# Editing a nanobody against a Syntrophomonas Se/S carrier-like protein

The target was the putative Se/S carrier protein-like domain-containing protein from Syntrophomonas.

Target sequence: MSNELLRSNNYALLTFASTSHALKAEKLLKSRQADFLVIPTLREISTSCGLSIKIAPANLLDYYNYLSGNKVLIEGTYQVAKEGKKNRVEQIQV

Starting nanobody, numbered sequentially along the chain: QVQLQESGGGLVQAGGSLRVSCAASGRILFIYVMAWFRQAPGKEREFLAAMDSGGTTNYGDSVRGRFTISRDYAKNSVDLQLDGLRPEDTAVYYCAALVAYVKGKKRTTKIYWGQGTQVTVSS

Structure prediction before any mutation:
């Protein structure tokens, strides 16, 4: 567990097709002792599921590849920068 | 757009070393992360190493301590030094990157993959 991720103002966010897929992602990431947080999906993001996974940008390619290879349906991938009270959110094309 | 080109693969004896390189080219605004993966026939694609724009690195468990990622900011390239090679390291090695670029009037961020470079380790 990294306190650095908890406090990060610059991170990647994965959203999922359903709660089932979000929970599957959490289980898979836990099983490899990945560094991640489950958070409510940001209000700026329109999504099918209110649970998201927050990760460090350095881990994005690794964790995305791992989850998609294990048949988790990732709905969206985002780069997030928290700037004061606001979030700047950019969707990543995969 | 953007292209990633790997180089440096080849044949090497067990215990040997190789250095693979990935150069990014095209209309690049910013590179958030560059990473290396590998895939052997019949196996899942495996994460090896990544480096973000701030220099933070991450390594896959199977290669930690043997492989070292480094970045040449002047060339928009990332290298992976492969030391202590074993026959089970035989695979196609792929570069991937999270890249921002401008498409028309719009900033776009996308994951790009290279075509791969073969590394073969003989026993």
């Amino acid at each position: 567990m990294s306190n650095e991720l908890l406090r990060s103002n610059n991170y990647a966010l994965l959203t999922f097709a359903s709660t089932s897929h979000a929970l599957k992602a959490e289980k898979l990431l836990k099983s490899r002792q990945a560094d991640f947080l489950v958070i409510p999906t940001l209000r700026e993001i329109s999504t099918s599921c209110g649970l998201s996974i927050k990760i460090a940008p350095a881990n994005l390619l690794d964790y995305y590849n791992y989850l998609s290879g294990n048949k988790v349906l990732i709905e969206g991938t985002y780069q997030v920068a928290k700037e004061g009270k606001k979030n700047r959110v950019e969707q990543i094309q995969v | 757009q953007v292209q990633l080109q790997e180089s440096g693969g080849g044949l090497v004896q067990a215990g040997g070393s190789l250095r693979v390189s990935c150069a990014a080219s095209g209309r690049i605004l910013f590179i958030y992360v560059m990473a290396w993966f590998r895939q052997a026939p019949g196996k899942e694609r495996e994460f090896l190493a990544a480096m973000d724009s701030g220099g933070t690195t991450n390594y896959g468990d199977s290669v930690r301590g043997r492989f070292t990622i480094s970045r040449d900011y002047a060339k928009n390239s990332v290298d992976l030094q492969l030391d202590g090679l074993r026959p089970e390291d035989t695979a196609v090695y792929y570069c991937a990157a999270l890249v921002a670029y401008v498409k028309g009037k719009k900033r776009t961020t996308k994951i790009y993959w290279g075509q791969g470079t073969q590394v073969t380790v003989s026993s």

All structures and changes in binding were computational predictions, and none was checked by experiment.

Round 1. The nanobody edits V33Q/A97L were predicted to be strongly deleterious. In CDR1, V33 had rested against target A58 and L61, while A97 in CDR3 only grazed that leucine. The variant could not be placed reliably, so a polar amide or added bulk beside this nonpolar patch were only possible causes.

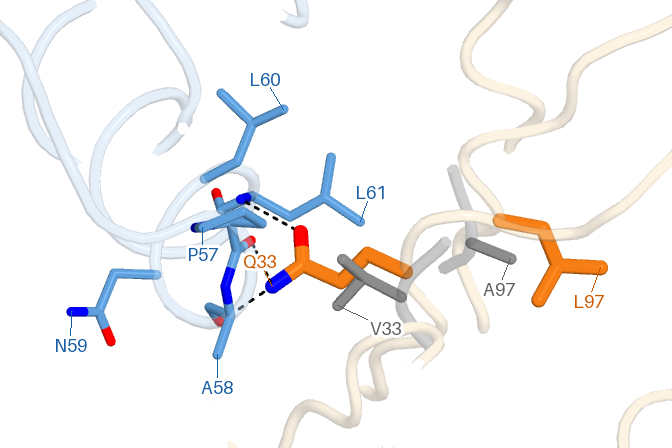
V33Q/A97L near target P57 to L61, with old side chains in gray, new ones in orange and target residues in blue. The close-ups each come from a single predicted structure, whose polar contacts are dashed; the text follows the consensus of the predictions, so the two can differ.

Round 2. With A97F/T109Y, predicted binding was greatly reduced from the start. In CDR3, T109 had hydrogen-bonded to target E90, touched target I92 and paired with the backbone of target Q93. No dependable complex emerged, perhaps because one or both aromatic rings lacked room.

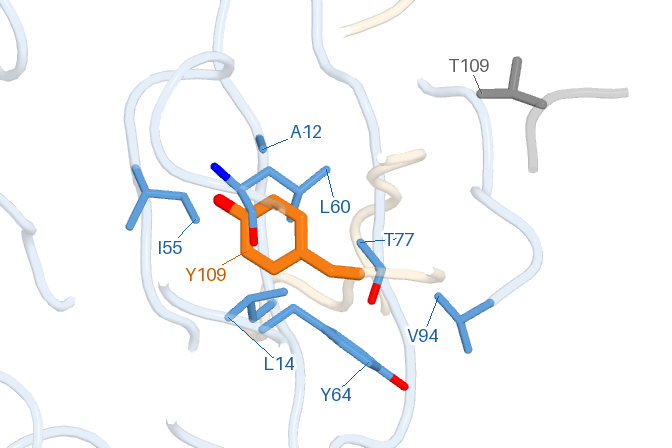
T109Y overlaid on the earlier design's pose, with target A12, L14, I55, L60, Y64, T77 and V94.

Round 3. A96W/T108H, both in CDR3, was predicted to be strongly deleterious. The tryptophan only skimmed target L61, as the alanine had, and the histidine gave up the threonine's contact with target Q93. Nanobody V33 gained target P57, but it and nanobody A35 left target L61, and framework F37 left target N65. This suggested a poorer seat on the target's helical patch.

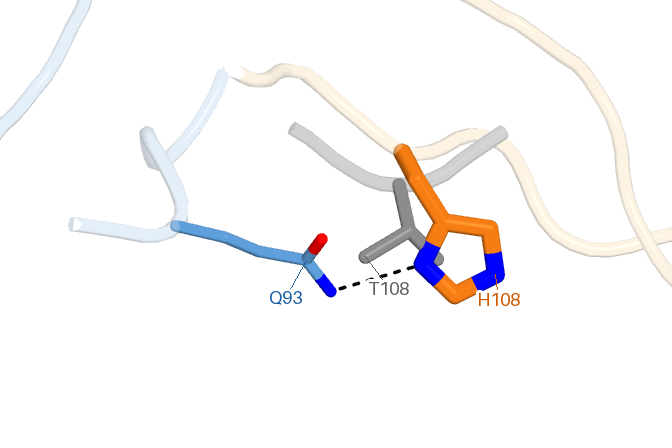
T108H beside target Q93.

Round 4. N58T/K110I sharply reduced predicted binding. The shorter threonine in CDR2 lost the asparagine's hydrogen bond to target N59, and CDR3 position 110 traded target Q93 for a glancing contact with target K30. The whole nanobody shifted, plausibly because contacts in two separate loops went at once.

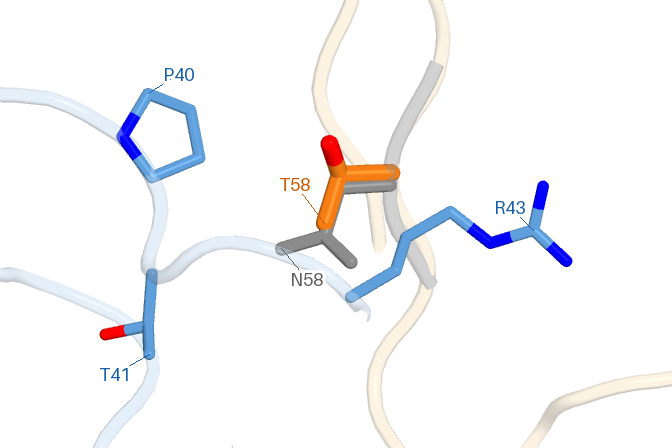
N58T with the old binder overlaid on the new pose, near target P40, T41 and R43.

Round 5. For A50L/T108W, predicted binding was again greatly reduced. Nanobody A50 had brushed target A58, and nanobody T108 had lain against target Q93. Both edits added bulk, but without a trustworthy model, crowding remained a guess.

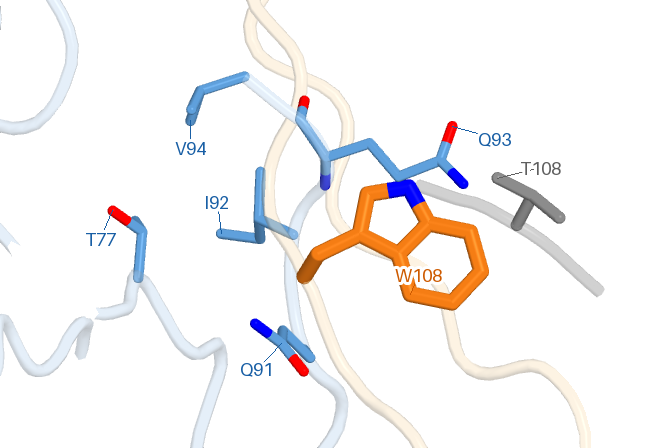
T108W overlaid on the earlier design's pose, with target T77 and Q91 to V94.

Round 6. V33Y/T109I was predicted to be strongly deleterious, leaving the starting design as the current lead. The tyrosine spread over target P57, A58, L60 and L61 and hydrogen-bonded to the L61 backbone, while the isoleucine met target Q79, E90 and I92. However, nanobody A35 and L98 lost target L61 and L60 respectively, and framework R45 lost its hydrogen bond to target N65. The local gains may have come at the expense of the wider fit.

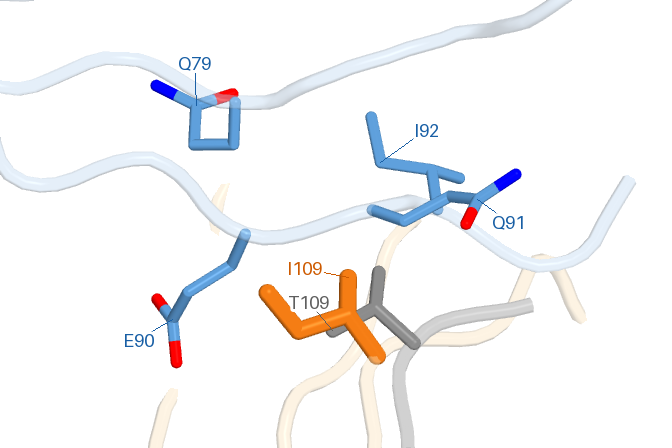
T109I among target Q79, E90, Q91 and I92.

Round 7. F30R/T109L was predicted to be beneficial and became the current lead. The leucine gave up the threonine's hydrogen bond to target E90, but lay against target Q79 and I92 and kept the backbone pairing with target Q93. Nanobody position 30 had no lasting target contact before or after, and a few packing contacts elsewhere lapsed. Better nonpolar coverage of the target's strands was a plausible reason, although the edits were not separated.

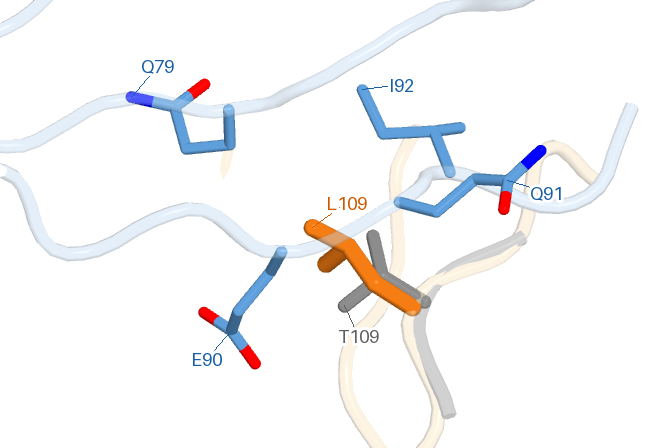
T109L with target Q79, E90, Q91 and I92.

Round 8. Y32L/I111V improved predicted binding further, and both edits were carried forward. Nanobody Y32 had only grazed target E90, and the leucine found no steady partner. The smaller valine kept target L61 and the backbone bond to target Q93, while exchanging target I92 for V94. In CDR2, T56 reached target A58 and N58 gained a hydrogen bond to target D62, so the benefit may have come from a subtle resettling.

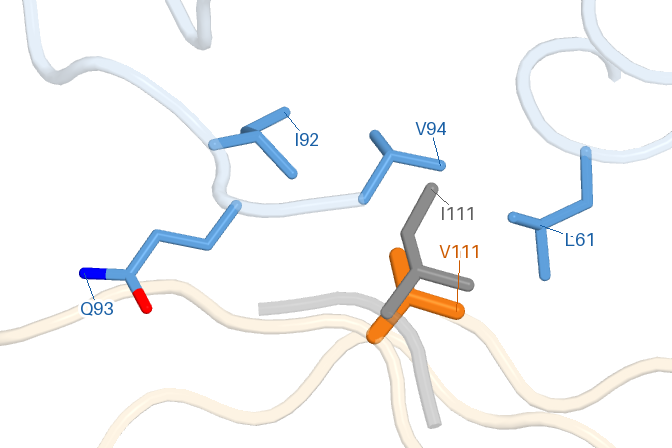
I111V beside target L61, I92, Q93 and V94.

Round 9. N58I/K110Y reduced predicted binding relative to the current lead. The isoleucine touched target A58 and N59 but could not replace the asparagine's hydrogen bonds to target N59 and D62. The tyrosine sat against target Q93 as the lysine had, making the lost polar bonds the likelier cause.

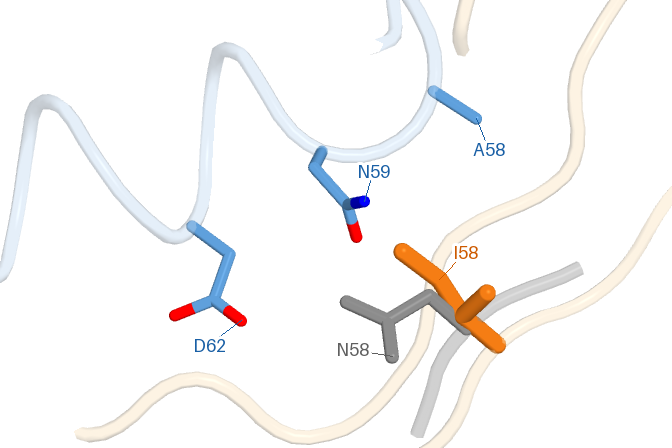
N58I facing target A58, N59 and D62.

Round 10. D52L/V111N was predicted to be strongly deleterious. Nanobody D52 had contacted target A58, and nanobody V111 had nestled against target L61 and V94. The variant had no reliable placement, though an amide would be expected to suit those two hydrophobic neighbors poorly.

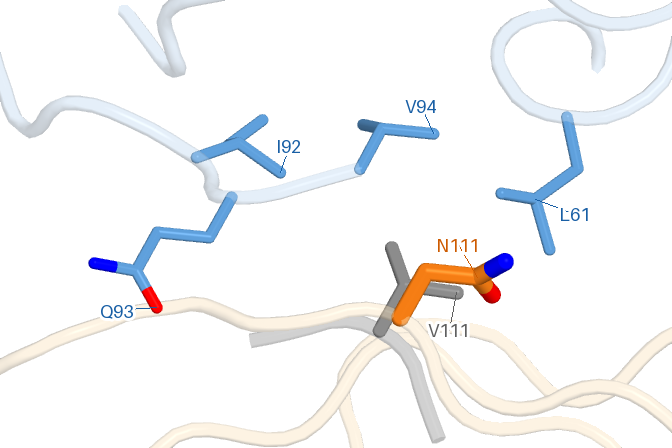
V111N with target L61, I92, Q93 and V94.

Round 11. L109T/V111I, which restored two starting residues, was predicted to be deleterious. The threonine regained hydrogen bonding to target E90 but lost the leucine's contact with target Q79, while the isoleucine kept the valine's partners. The CDR2 contacts gained in round 8 disappeared, although packing grew elsewhere. Hydrogen bonding to that glutamate apparently did not repay the losses.

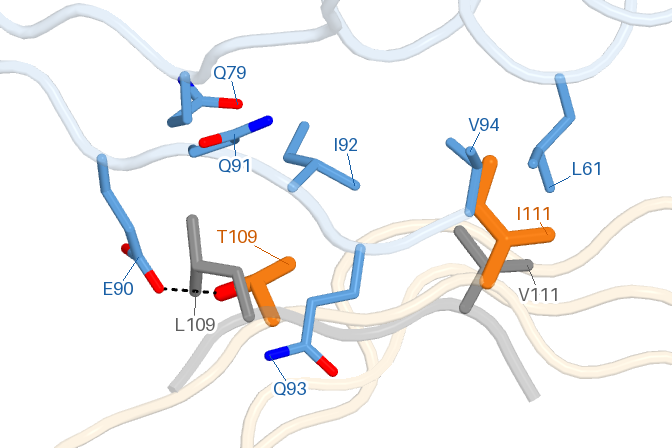
L109T/V111I with target L61, Q79 and E90 to V94.

Round 12. With N58T/L109S, predicted binding was reduced. The threonine lost the hydrogen bonds to target N59 and D62. The serine retained only the backbone pairing with target Q93, giving up the leucine's contacts with target Q79, E90 and I92. Both side chains were probably too short for their sites.

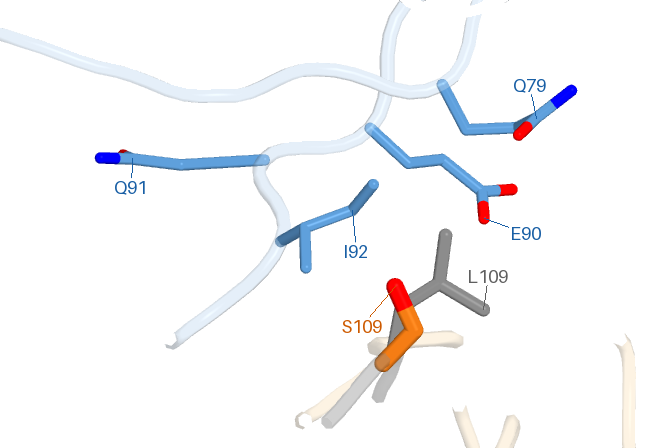
L109S near target Q79, E90, Q91 and I92.

Round 13. T56S/V102R was predicted to be roughly neutral, and the current lead was retained. Removing the threonine's methyl group loosened its contact with target A58, and CDR3 position 102 held no steady contact as either valine or arginine. Neither side chain seemed to bear much of the interface.

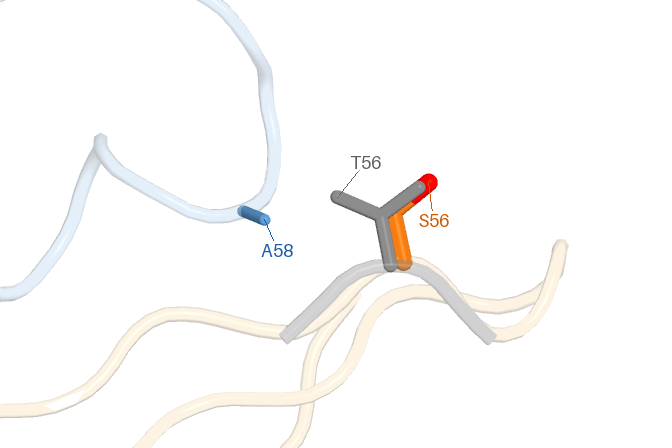
T56S next to target A58.

Round 14. V33P/R107K greatly reduced predicted binding. Nanobody V33 had leaned on target P57, and nanobody R107 had formed a salt bridge with target E90 despite the nearby positive charge of target R88. No credible complex was obtained. Proline might have distorted CDR1, or lysine might have replaced the guanidinium group poorly.

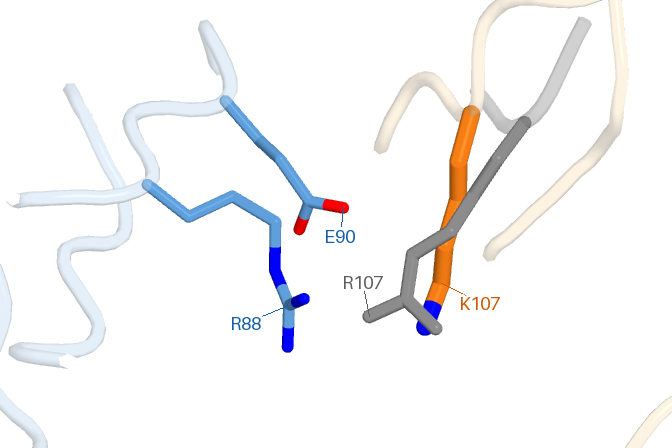
R107K with target R88 and E90.

Round 15. S53D/T56G was predicted to be beneficial, and the variant became the current lead. Nanobody position 53 had no steady target contact in either form, and the glycine only brushed target A58. The neighboring nanobody D52, however, gained target P57 and a hydrogen bond to the target A58 backbone, while nanobody L32 reached target Q79. The effect looked indirect, perhaps through a CDR2 conformation that presented D52 better.

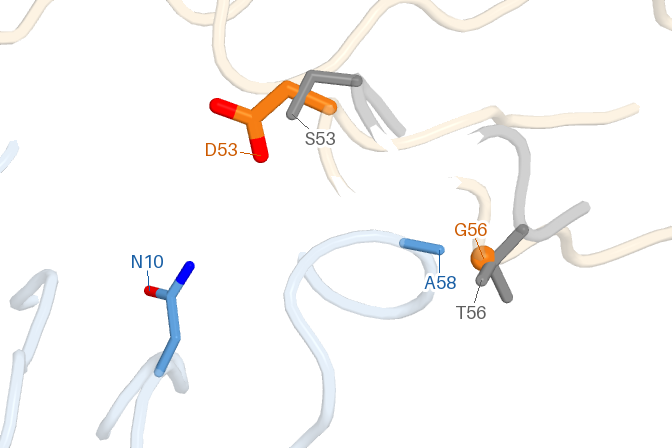
S53D/T56G with target N10 and A58.

Round 16. A96L/L98R was predicted to be strongly deleterious. Nanobody position 96 still scarcely reached target L61, while the arginine kept target I92 and added a hydrogen bond to the target Q93 backbone. Amid other gains, nanobody F37 lost target N65 and nanobody L109 lost target Q79. The contacts did not explain so large a drop, though a charge beside a hydrophobic residue could have been costly.

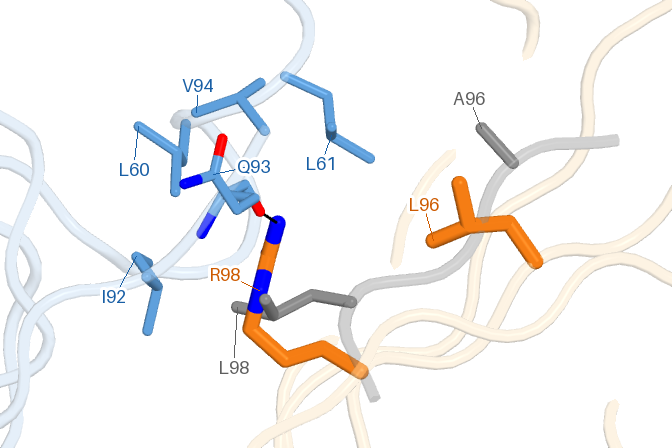
A96L/L98R near target L60, L61, I92, Q93 and V94.

Round 17. After D52T/L109I, predicted binding was greatly reduced. The threonine still touched target A58 but lost the bond to its backbone and the contact with target P57, and nanobody N58 lost its hydrogen bond to target D62. The isoleucine kept all the leucine's partners, which pointed toward CDR2 as the cause. Yet both variants carrying I109 fared badly, so a penalty for its branched shape could not be excluded.

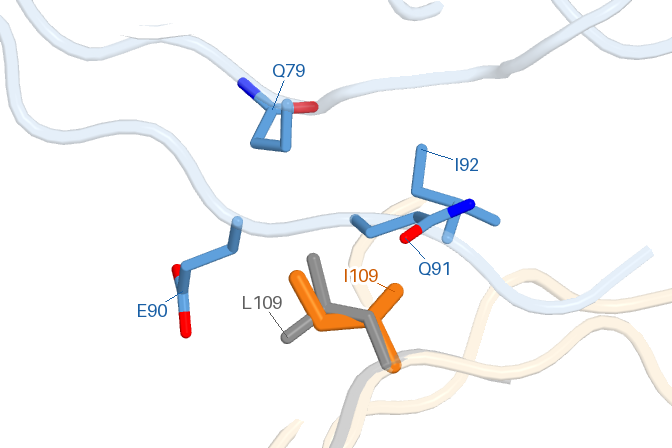
L109I among target Q79, E90, Q91 and I92.

The best design was the lead from round 15, carrying F30R/Y32L/S53D/T56G/T109L/I111V, with predicted binding greatly improved over the start.

Final sequence: QVQLQESGGGLVQAGGSLRVSCAASGRILRILVMAWFRQAPGKEREFLAAMDDGGGTNYGDSVRGRFTISRDYAKNSVDLQLDGLRPEDTAVYYCAALVAYVKGKKRTLKVYWGQGTQVTVSS

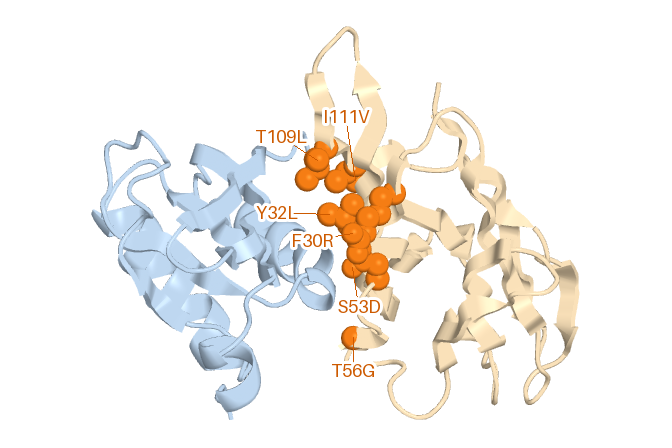
The whole final complex, with the target in pale blue, the nanobody in pale orange and side chains that differ from the start as orange spheres.

The predictions favored a nanobody that held both the target's C-terminal stretch and its helical patch. Along the first, CDR3 positions 109 and 111 paired with the backbone of target Q93. They did best as a leucine covering target Q79, E90 and I92 and a valine against target L61 and V94. Nanobody L98 added nonpolar contact with target I92, and nanobody R107 a salt bridge to target E90.

On the helical patch, the models favored polar side chains in CDR2, with D52 bonding to the target A58 backbone and N58 to target N59 and D62. A compact nanobody V33 met target P57, while framework F37, R45 and F47 together covered target L61, D62 and N65.

Because edits came in pairs, each preference remained an inference. The predictions disfavored variants with bulk at nanobody positions 50, 96, 97 or 108, a charge at 98, small polar residues at 109 or 111, or replacements for V33, D52 or N58. Extra contacts at one site were no guarantee of better predicted binding when the rest of the interface loosened.